User: The target is a phage head-tail connector protein from Bacillota, or possibly one domain of it, and the binder is a nanobody.

Target: MLSLDTVKEFLRIDHNEEDGYLSVLLLLAKELCENYLRISPLDDEKECIRQAQLLVISHFYERRDGTPVPSAVYRLLDAYRNEVF

Starting nanobody: QVKLEESGGGLVQAGGSLRLSCAASGRTSSLNMMGWFRQTPGKERELVAAILIRDDKLHYADSVKGRFTISRDNAKSTVYLQMNSLKPEDTAVYYCAAISNELNATYWGPGTQVTVSS

Predicted structure:
């Protein structure tokens, strides 16, 4: 399972002021990946799944209105899909 | 596309109440999350409350738990924030936000000012 500490390390966050928001973004990233792959629960042991979630969280954390989720997210999820299915 | 429009802000005395509304229009069936953020000058936007629409799960910032209630009218794609027991520190611009993974986008409303006088 992707941890809040891992997310904060990825984003280079050194405070606790946004832990609630980051927790919501963790849930959202999990939901996005599960919907795209049509699986639940996610295979949390796969690095491509972990990295896809981190990229989703980073995207929404930076509040990039109107910009797409990075294509790298979908490339990582597709690589997982091709390997497993 | 999705467009968000807030209403219900204004000036209120401490201890009073306000109800914010956020109406979503456009491809609203694609939304996965709607919520409220607030911002004071010089600070980051902070999450106030959110609904994860698929699971109907609610989340609140610790500073507003027990005082604020988020709710949704699914038929109208409208989210509400009931703000009770308002404090001067609740003074901020309140923004509605929505996230769609299908549209790969975050949407923000223009914001509505809430001012709580002591």
């Amino acid at each position: 399972m992707l941890s809040l500490d891992t997310v904060k390390e990825f984003l280079r966050i050194d405070h606790n002021e946004e832990d609630g928001y980051l927790s919501v973004l963790l849930l959202l990233a999990k939901e996005l990946c599960e919907n795209y792959l049509r699986i639940s629960p996610l295979d949390d042991e796969k690095e491509c799944i972990r990295q896809a979630q981190l990229l989703v969280i980073s995207h929404f954390y930076e509040r990039r209105d109107g910009t797409p989720v990075p294509s790298a997210v979908y490339r990582l999820l597709d690589a997982y899909r091709n390997e497993v299915f | 596309q999705v467009k968000l429009e807030e209403s219900g802000g204004g000036l209120v005395q401490a201890g009073g109440s306000l109800r914010l509304s956020c109406a979503a229009s456009g491809r609203t069936s694609s939304l996965n999350m709607m919520g409220w953020f607030r911002q004071t000058p010089g600070k980051e936007r902070e999450l106030v409350a959110a609904i994860l629409i698929r699971d109907d799960k609610l989340h609140y910032a610790d500073s507003v738990k027990g005082r604020f209630t988020i709710s949704r009218d699914n038929a109208k794609s409208t989210v509400y924030l009931q703000m009770n027991s308002l404090k001067p520190e609740d003074t901020a611009v309140y923004y509605c936000a929505a996230i769609s993974n299908e549209l790969n986008a975050t949407y923000w409303g223009p914001g509505t000012q809430v001012t709580v006088s002591s």

Where is the site?

Advisor: It spans a helical stretch from Gly20 to Leu32, the helical residues His59 and Phe60, and a loop from Arg63 to Val69. Numbering runs sequentially along each chain, without an antibody scheme. All structures and outcomes here are computed, not measured.

User: The first mutant puts serine in place of the nanobody's Asn101 and isoleucine in place of Ala105, both in CDR3. What do those residues touch?

Advisor: That is unknown, since the starting design has no reliable placement on the target. Predicted affinity decreases. The mutant cannot be placed either, so contacts offer no explanation.

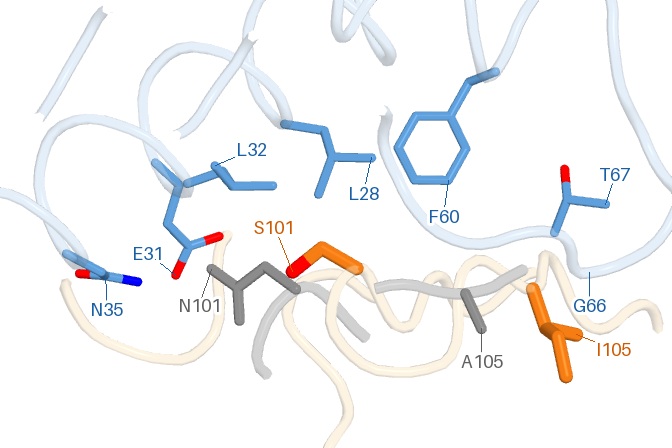
Ser101 and Ile105 near target Leu28, Phe60 and Gly66, with old side chains gray, new ones orange and target residues blue. Only one of the repeated predictions is pictured each time, with dashes for its possible hydrogen bonds; some don't hold up in repeat predictions, and the text doesn't count them.

User: What about phenylalanine in place of Asn101, alone?

Advisor: This is expected to enhance affinity, and it becomes the running best. A defined complex appears, with Phe101 against the target's Leu28, Leu32 and Phe60. The ring probably shields this oily patch from water better than a polar amide can.

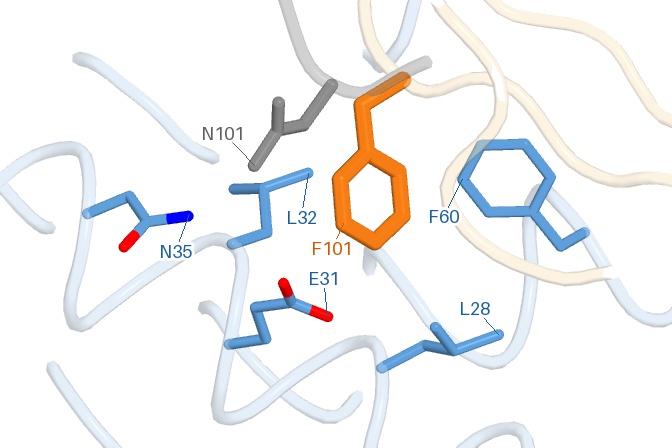
Phenylalanine at 101, with target Leu28, Leu32 and Phe60.

User: Building on that, histidine in place of Asn32 in CDR1, and glutamate in place of Ser100 in CDR3?

Advisor: Asn32 grazes the target's Leu28 and Glu31, and Ser100 grazes its Phe60. Predicted affinity decreases, and the placement becomes uncertain. Added bulk or a charge beside the oily patch could be responsible.

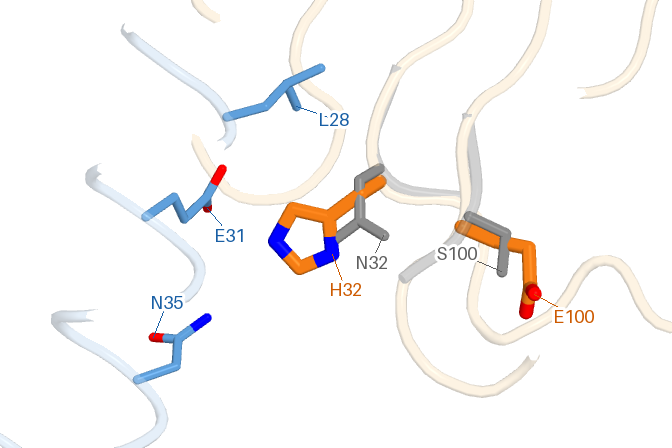
His32 and Glu100, with target Leu28 and Glu31.

User: Tryptophan in place of Phe101, with isoleucine in place of Asn104 in CDR3?

Advisor: Phe101 covers the oily patch, while Asn104 rests on target Pro68 and forms a backbone hydrogen bond with target Gly66. The pair is expected to reduce affinity, and no clear complex emerges. Tryptophan may be too large, or isoleucine's branching may constrain the loop.

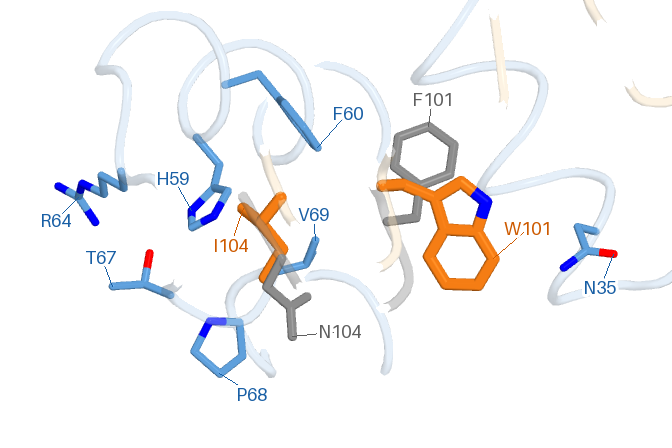
Trp101 and Ile104, with target His59, Phe60 and Pro68.

User: Lysine in place of Arg54 in CDR2, with histidine in place of Phe101?

Advisor: Arg54 lies against target Glu31, next to the patch Phe101 occupies. Predicted affinity decreases, with no dependable placement. Lysine keeps the positive charge, so the more polar ring at 101 is the likelier cause, though neither swap is isolated.

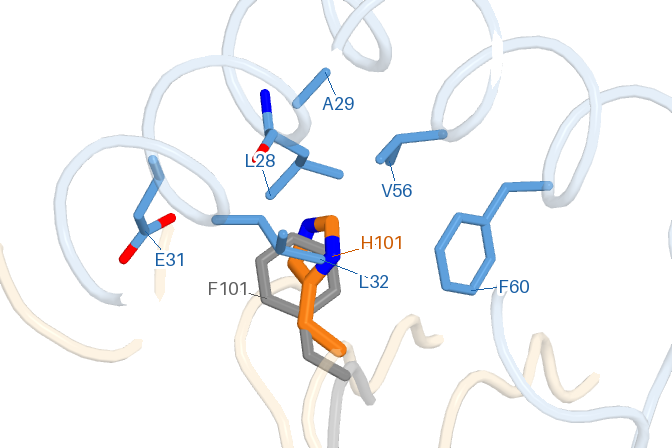
His101 overlaid on the earlier pose, with target Leu28, Leu32 and Phe60.

User: In CDR3, glutamate in place of Ile99 and isoleucine in place of Leu103?

Advisor: Ile99 nestles against the target's Leu28 and Phe60, whereas Leu103 makes no lasting contact. Predicted affinity decreases sharply, and the complex is no longer well defined. A likely reason is the cost of taking a charged group out of water and setting it among nonpolar side chains.

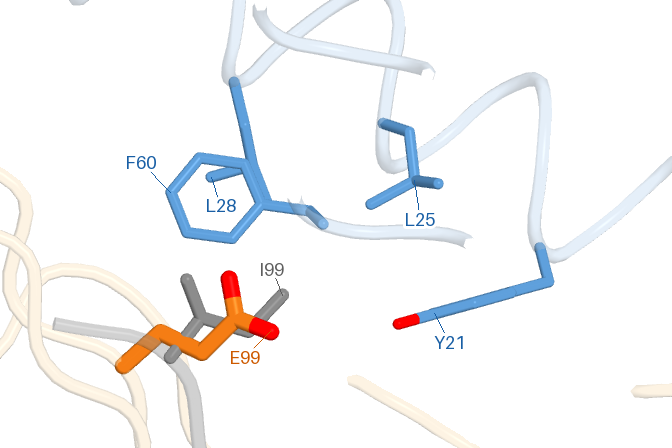
Glu99, with target Tyr21, Leu25, Leu28 and Phe60.

User: Alanine in place of Ser100, and serine in place of Phe101?

Advisor: Both old residues reach target Phe60, Ser100 only lightly, and Phe101 also meets the two target leucines. This mutant is expected to reduce affinity and has no clear position. A small polar serine presumably leaves the patch uncovered.

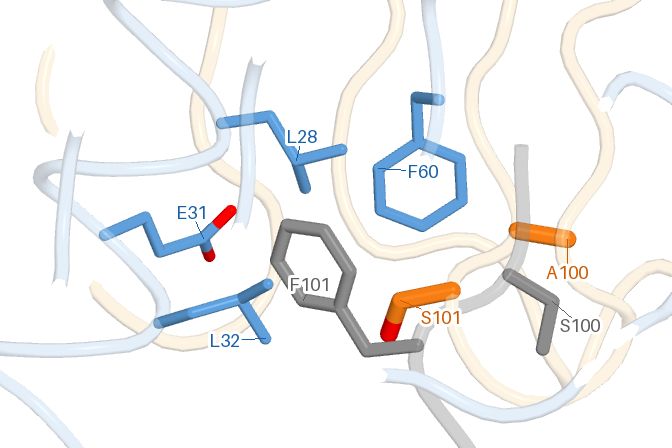
Ala100 and Ser101, with target Leu28, Leu32 and Phe60.

User: Threonine in place of Leu103, and isoleucine in place of Thr106, also in CDR3?

Advisor: Leu103 has no consistent partner, and Thr106 brushes the target's Phe60 and Asp65. Predicted affinity decreases, and the docking is uncertain. Such faint contacts do little to explain the loss.

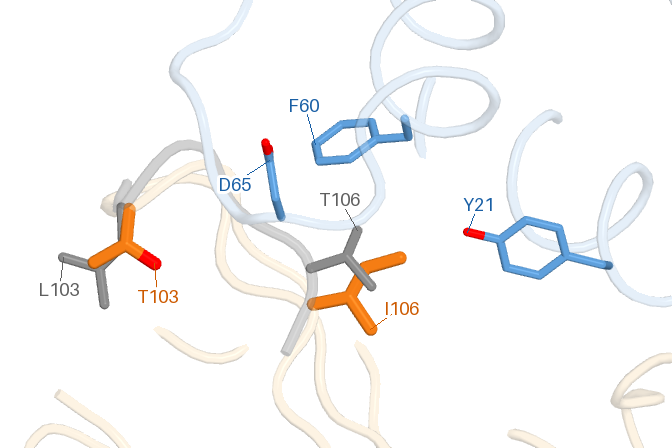
Thr103 and Ile106, with target Tyr21, Phe60 and Asp65.

User: The same isoleucine in place of Thr106, now with asparagine in place of Ser100?

Advisor: Both old residues sit at the edge of target Phe60. Again predicted affinity decreases without a settled complex. The shared isoleucine hints that threonine's hydroxyl suits the surroundings of target Asp65, but each partner swap could also be harmful.

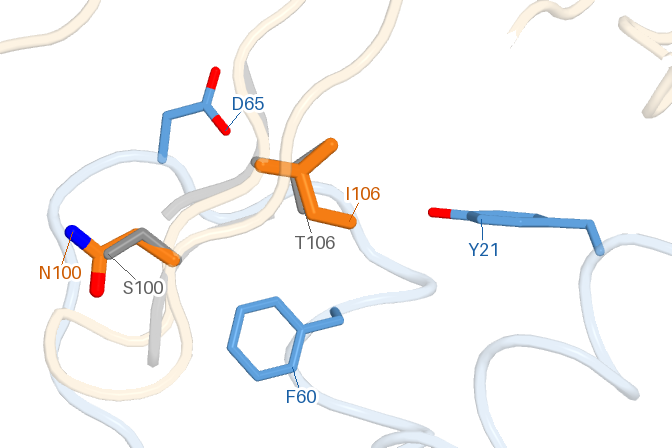
Asn100 and Ile106 overlaid on the earlier pose, with target Phe60 and Asp65.

User: Tyrosine in place of both Arg54 and Ser100?

Advisor: Arg54 leans on target Glu31, and Ser100 just reaches target Phe60. The swaps are expected to reduce affinity, and the nanobody's position becomes unclear. Losing a positive charge near the glutamate may matter, as may crowding CDR3 with a ring.

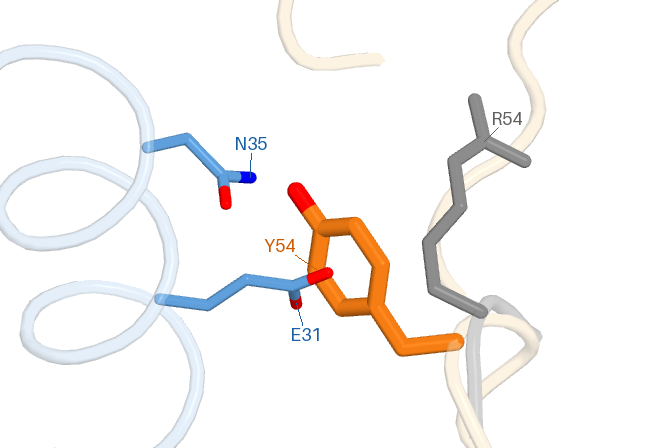
Tyr54 overlaid on the earlier pose, with target Glu31 and Asn35.

User: Aspartate in place of both Ser100 and Asn104?

Advisor: Ser100 skims target Phe60, and Asn104 meets the target loop at Gly66 and Pro68. Predicted affinity decreases, leaving no trustworthy placement. Two added negative charges may be unwelcome at a site that is largely nonpolar and already carries Glu31 and Asp65.

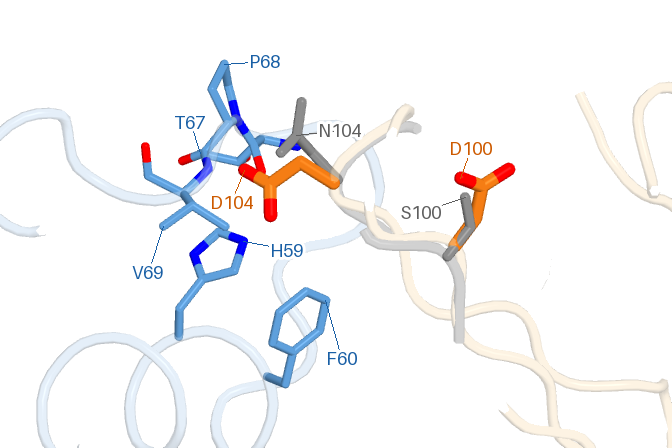
Asp100 and Asp104 overlaid on the earlier pose, with target His59, Phe60 and Pro68.

User: In CDR2, valine in place of Ala50 and isoleucine in place of Leu52?

Advisor: Ala50 lightly touches target Val24, and Leu52 sits against target Leu27. The mutant is expected to reduce affinity, and its complex is poorly defined. Both new side chains remain nonpolar but branch next to the backbone, so shape may be the problem.

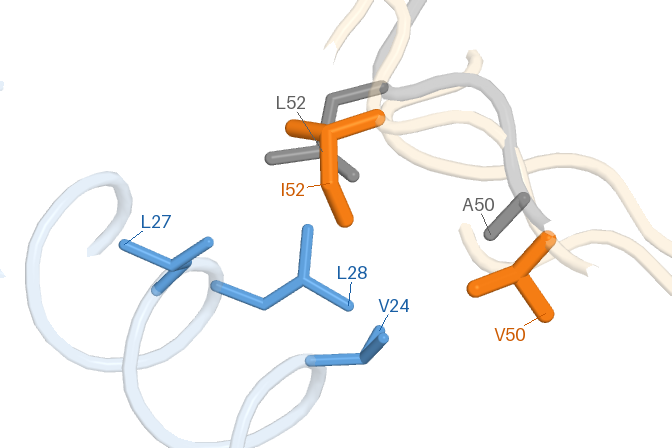
Val50 and Ile52, with target Val24, Leu27 and Leu28.

User: Alanine in place of Phe101, with nothing else changed?

Advisor: That removes the ring lying on the target's Leu28, Leu32 and Phe60. Predicted affinity decreases, and the defined placement goes too. This single swap suggests that being nonpolar is not enough: the side chain must also be long enough to reach the patch.

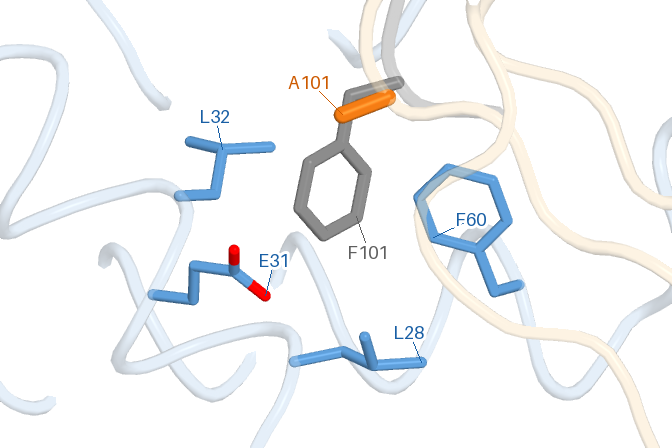
Ala101 overlaid on the earlier pose, with target Leu28, Leu32 and Phe60.

User: Leucine in place of Phe101, with serine in place of Ala105?

Advisor: Phe101 fills that same patch, and Ala105 rests against target Asp65. Predicted affinity increases greatly, making this the running best. Leu101 keeps the ring's partners and adds target Glu31. Ser105 stays against Asp65 and hydrogen bonds to the backbone of target Gly66.

Elsewhere, the nanobody's Asn32 gains a hydrogen bond to target Glu31, and Arg54 forms salt bridges with target Glu31 and Glu34, while Asn104 leaves target Pro68. Flexible leucine may seat better than a flat ring while serine secures the loop, but their contributions cannot be separated.

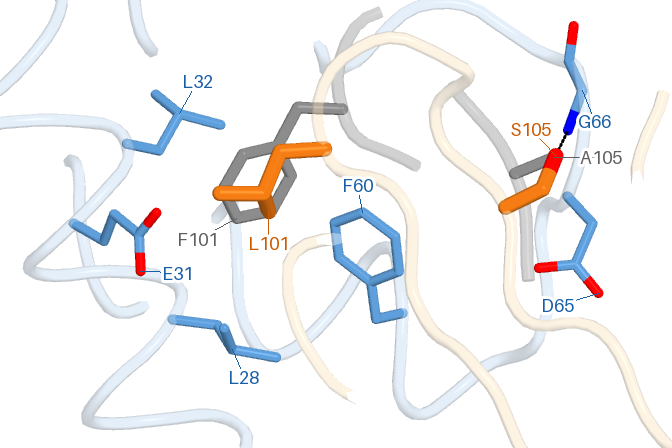
Leu101 and Ser105, with target Leu28, Phe60, Asp65 and Gly66.

User: From there, leucine in place of both Asp55 in CDR2 and Asn104?

Advisor: Asp55 has no regular contact, and Asn104 has its backbone bond to target Gly66. The pair is expected to enhance affinity and is carried forward. Leu104 keeps that bond, adds a backbone hydrogen bond to target His59, and lies against the target's His59, Pro68 and Val69. Leu55 grazes target Leu27 and Glu31, and the nanobody's framework Leu47 now meets target Val24.

Arg54 loses its salt bridges, so these appear dispensable. Wider nonpolar contact, or one less negative charge near target Glu31, may outweigh them.

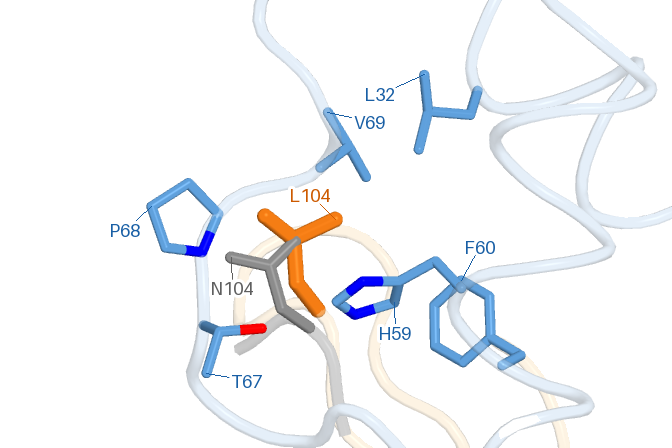
Leu104, with target His59, Pro68 and Val69.

User: Lysine in place of Arg54, and alanine in place of the new Leu104?

Advisor: Arg54 lies against target Glu31, and Leu104 contacts the target's His59, Gly66, Pro68 and Val69. Predicted affinity increases, giving a new running best. Lys54 only brushes Glu31, while the nanobody's Leu55 settles against it. Ala104 keeps the backbone bond to His59 and the contacts with His59 and Pro68, but loses Val69 and the Gly66 bond.

The contacts do not clearly explain the gain. They do suggest that 104 needs no large side chain, and that Lys54 was not the main problem when paired with His101.

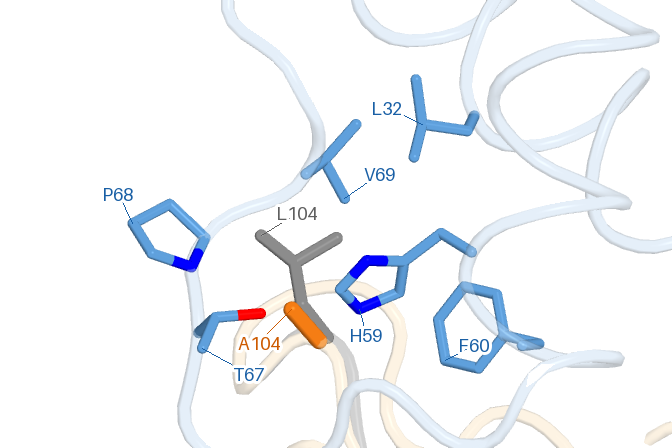
Ala104, with target His59, Pro68 and Val69.

User: Aspartate in place of Leu101?

Advisor: Leu101 sits among the target's Leu28, Glu31, Leu32 and Phe60. This swap is expected to reduce affinity greatly, and no reliable complex remains. Aspartate resembles leucine in outline, but would probably bury a charge in the oily patch and repel Glu31.

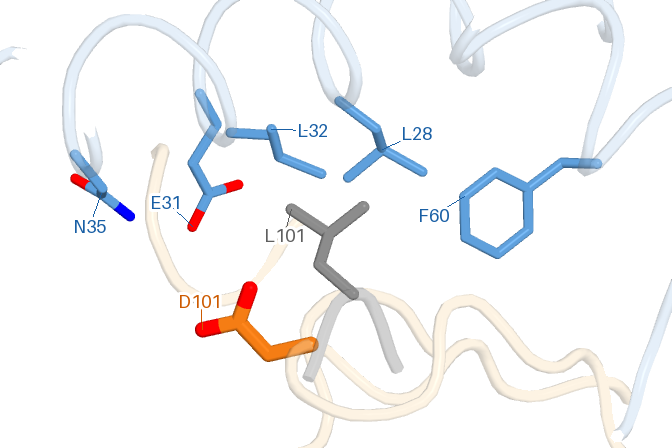
Asp101 overlaid on the earlier pose, with target Leu28, Glu31, Leu32 and Phe60.

User: Which design is best overall?

Advisor: The one carrying Lys54, Leu55, Leu101, Ala104 and Ser105. Its predicted affinity is far above the start's, and its interface is modelled with confidence.

Final nanobody: QVKLEESGGGLVQAGGSLRLSCAASGRTSSLNMMGWFRQTPGKERELVAAILIKLDKLHYADSVKGRFTISRDNAKSTVYLQMNSLKPEDTAVYYCAAISLELASTYWGPGTQVTVSS

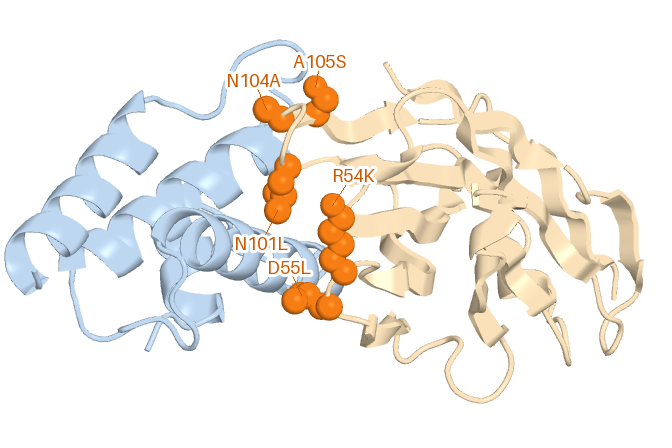
The final complex, with the target pale blue, the nanobody pale orange and side chains that differ from the start as orange spheres.

User: What does this target want from a binder?

Advisor: The predictions favor nonpolar cover for the target's Leu28, Leu32 and Phe60, supplied by Ile99 and a sizeable hydrophobic residue at 101. Phenylalanine serves there, and the best design has leucine. The nanobody's Met33, Phe37, Leu47, Leu52 and its own His59 extend that cover along the target helix from Gly20 to Leu28.

At the edges, they favor small residues that hydrogen bond, often through backbone atoms: Ala104 with target His59, Ser105 with target Gly66, and Thr106 with target Asp65. Target Glu31 takes a hydrogen bond from the nanobody's Asn32 and contact from Leu55, with no salt bridge needed.

They disfavor tiny or polar residues at 101 and, most strongly, negative charge there. Less certainly, because those swaps come in pairs, they argue against charge at 99, tryptophan at 101, replacing Ser100 or Thr106, and branching next to the backbone at 50 and 52.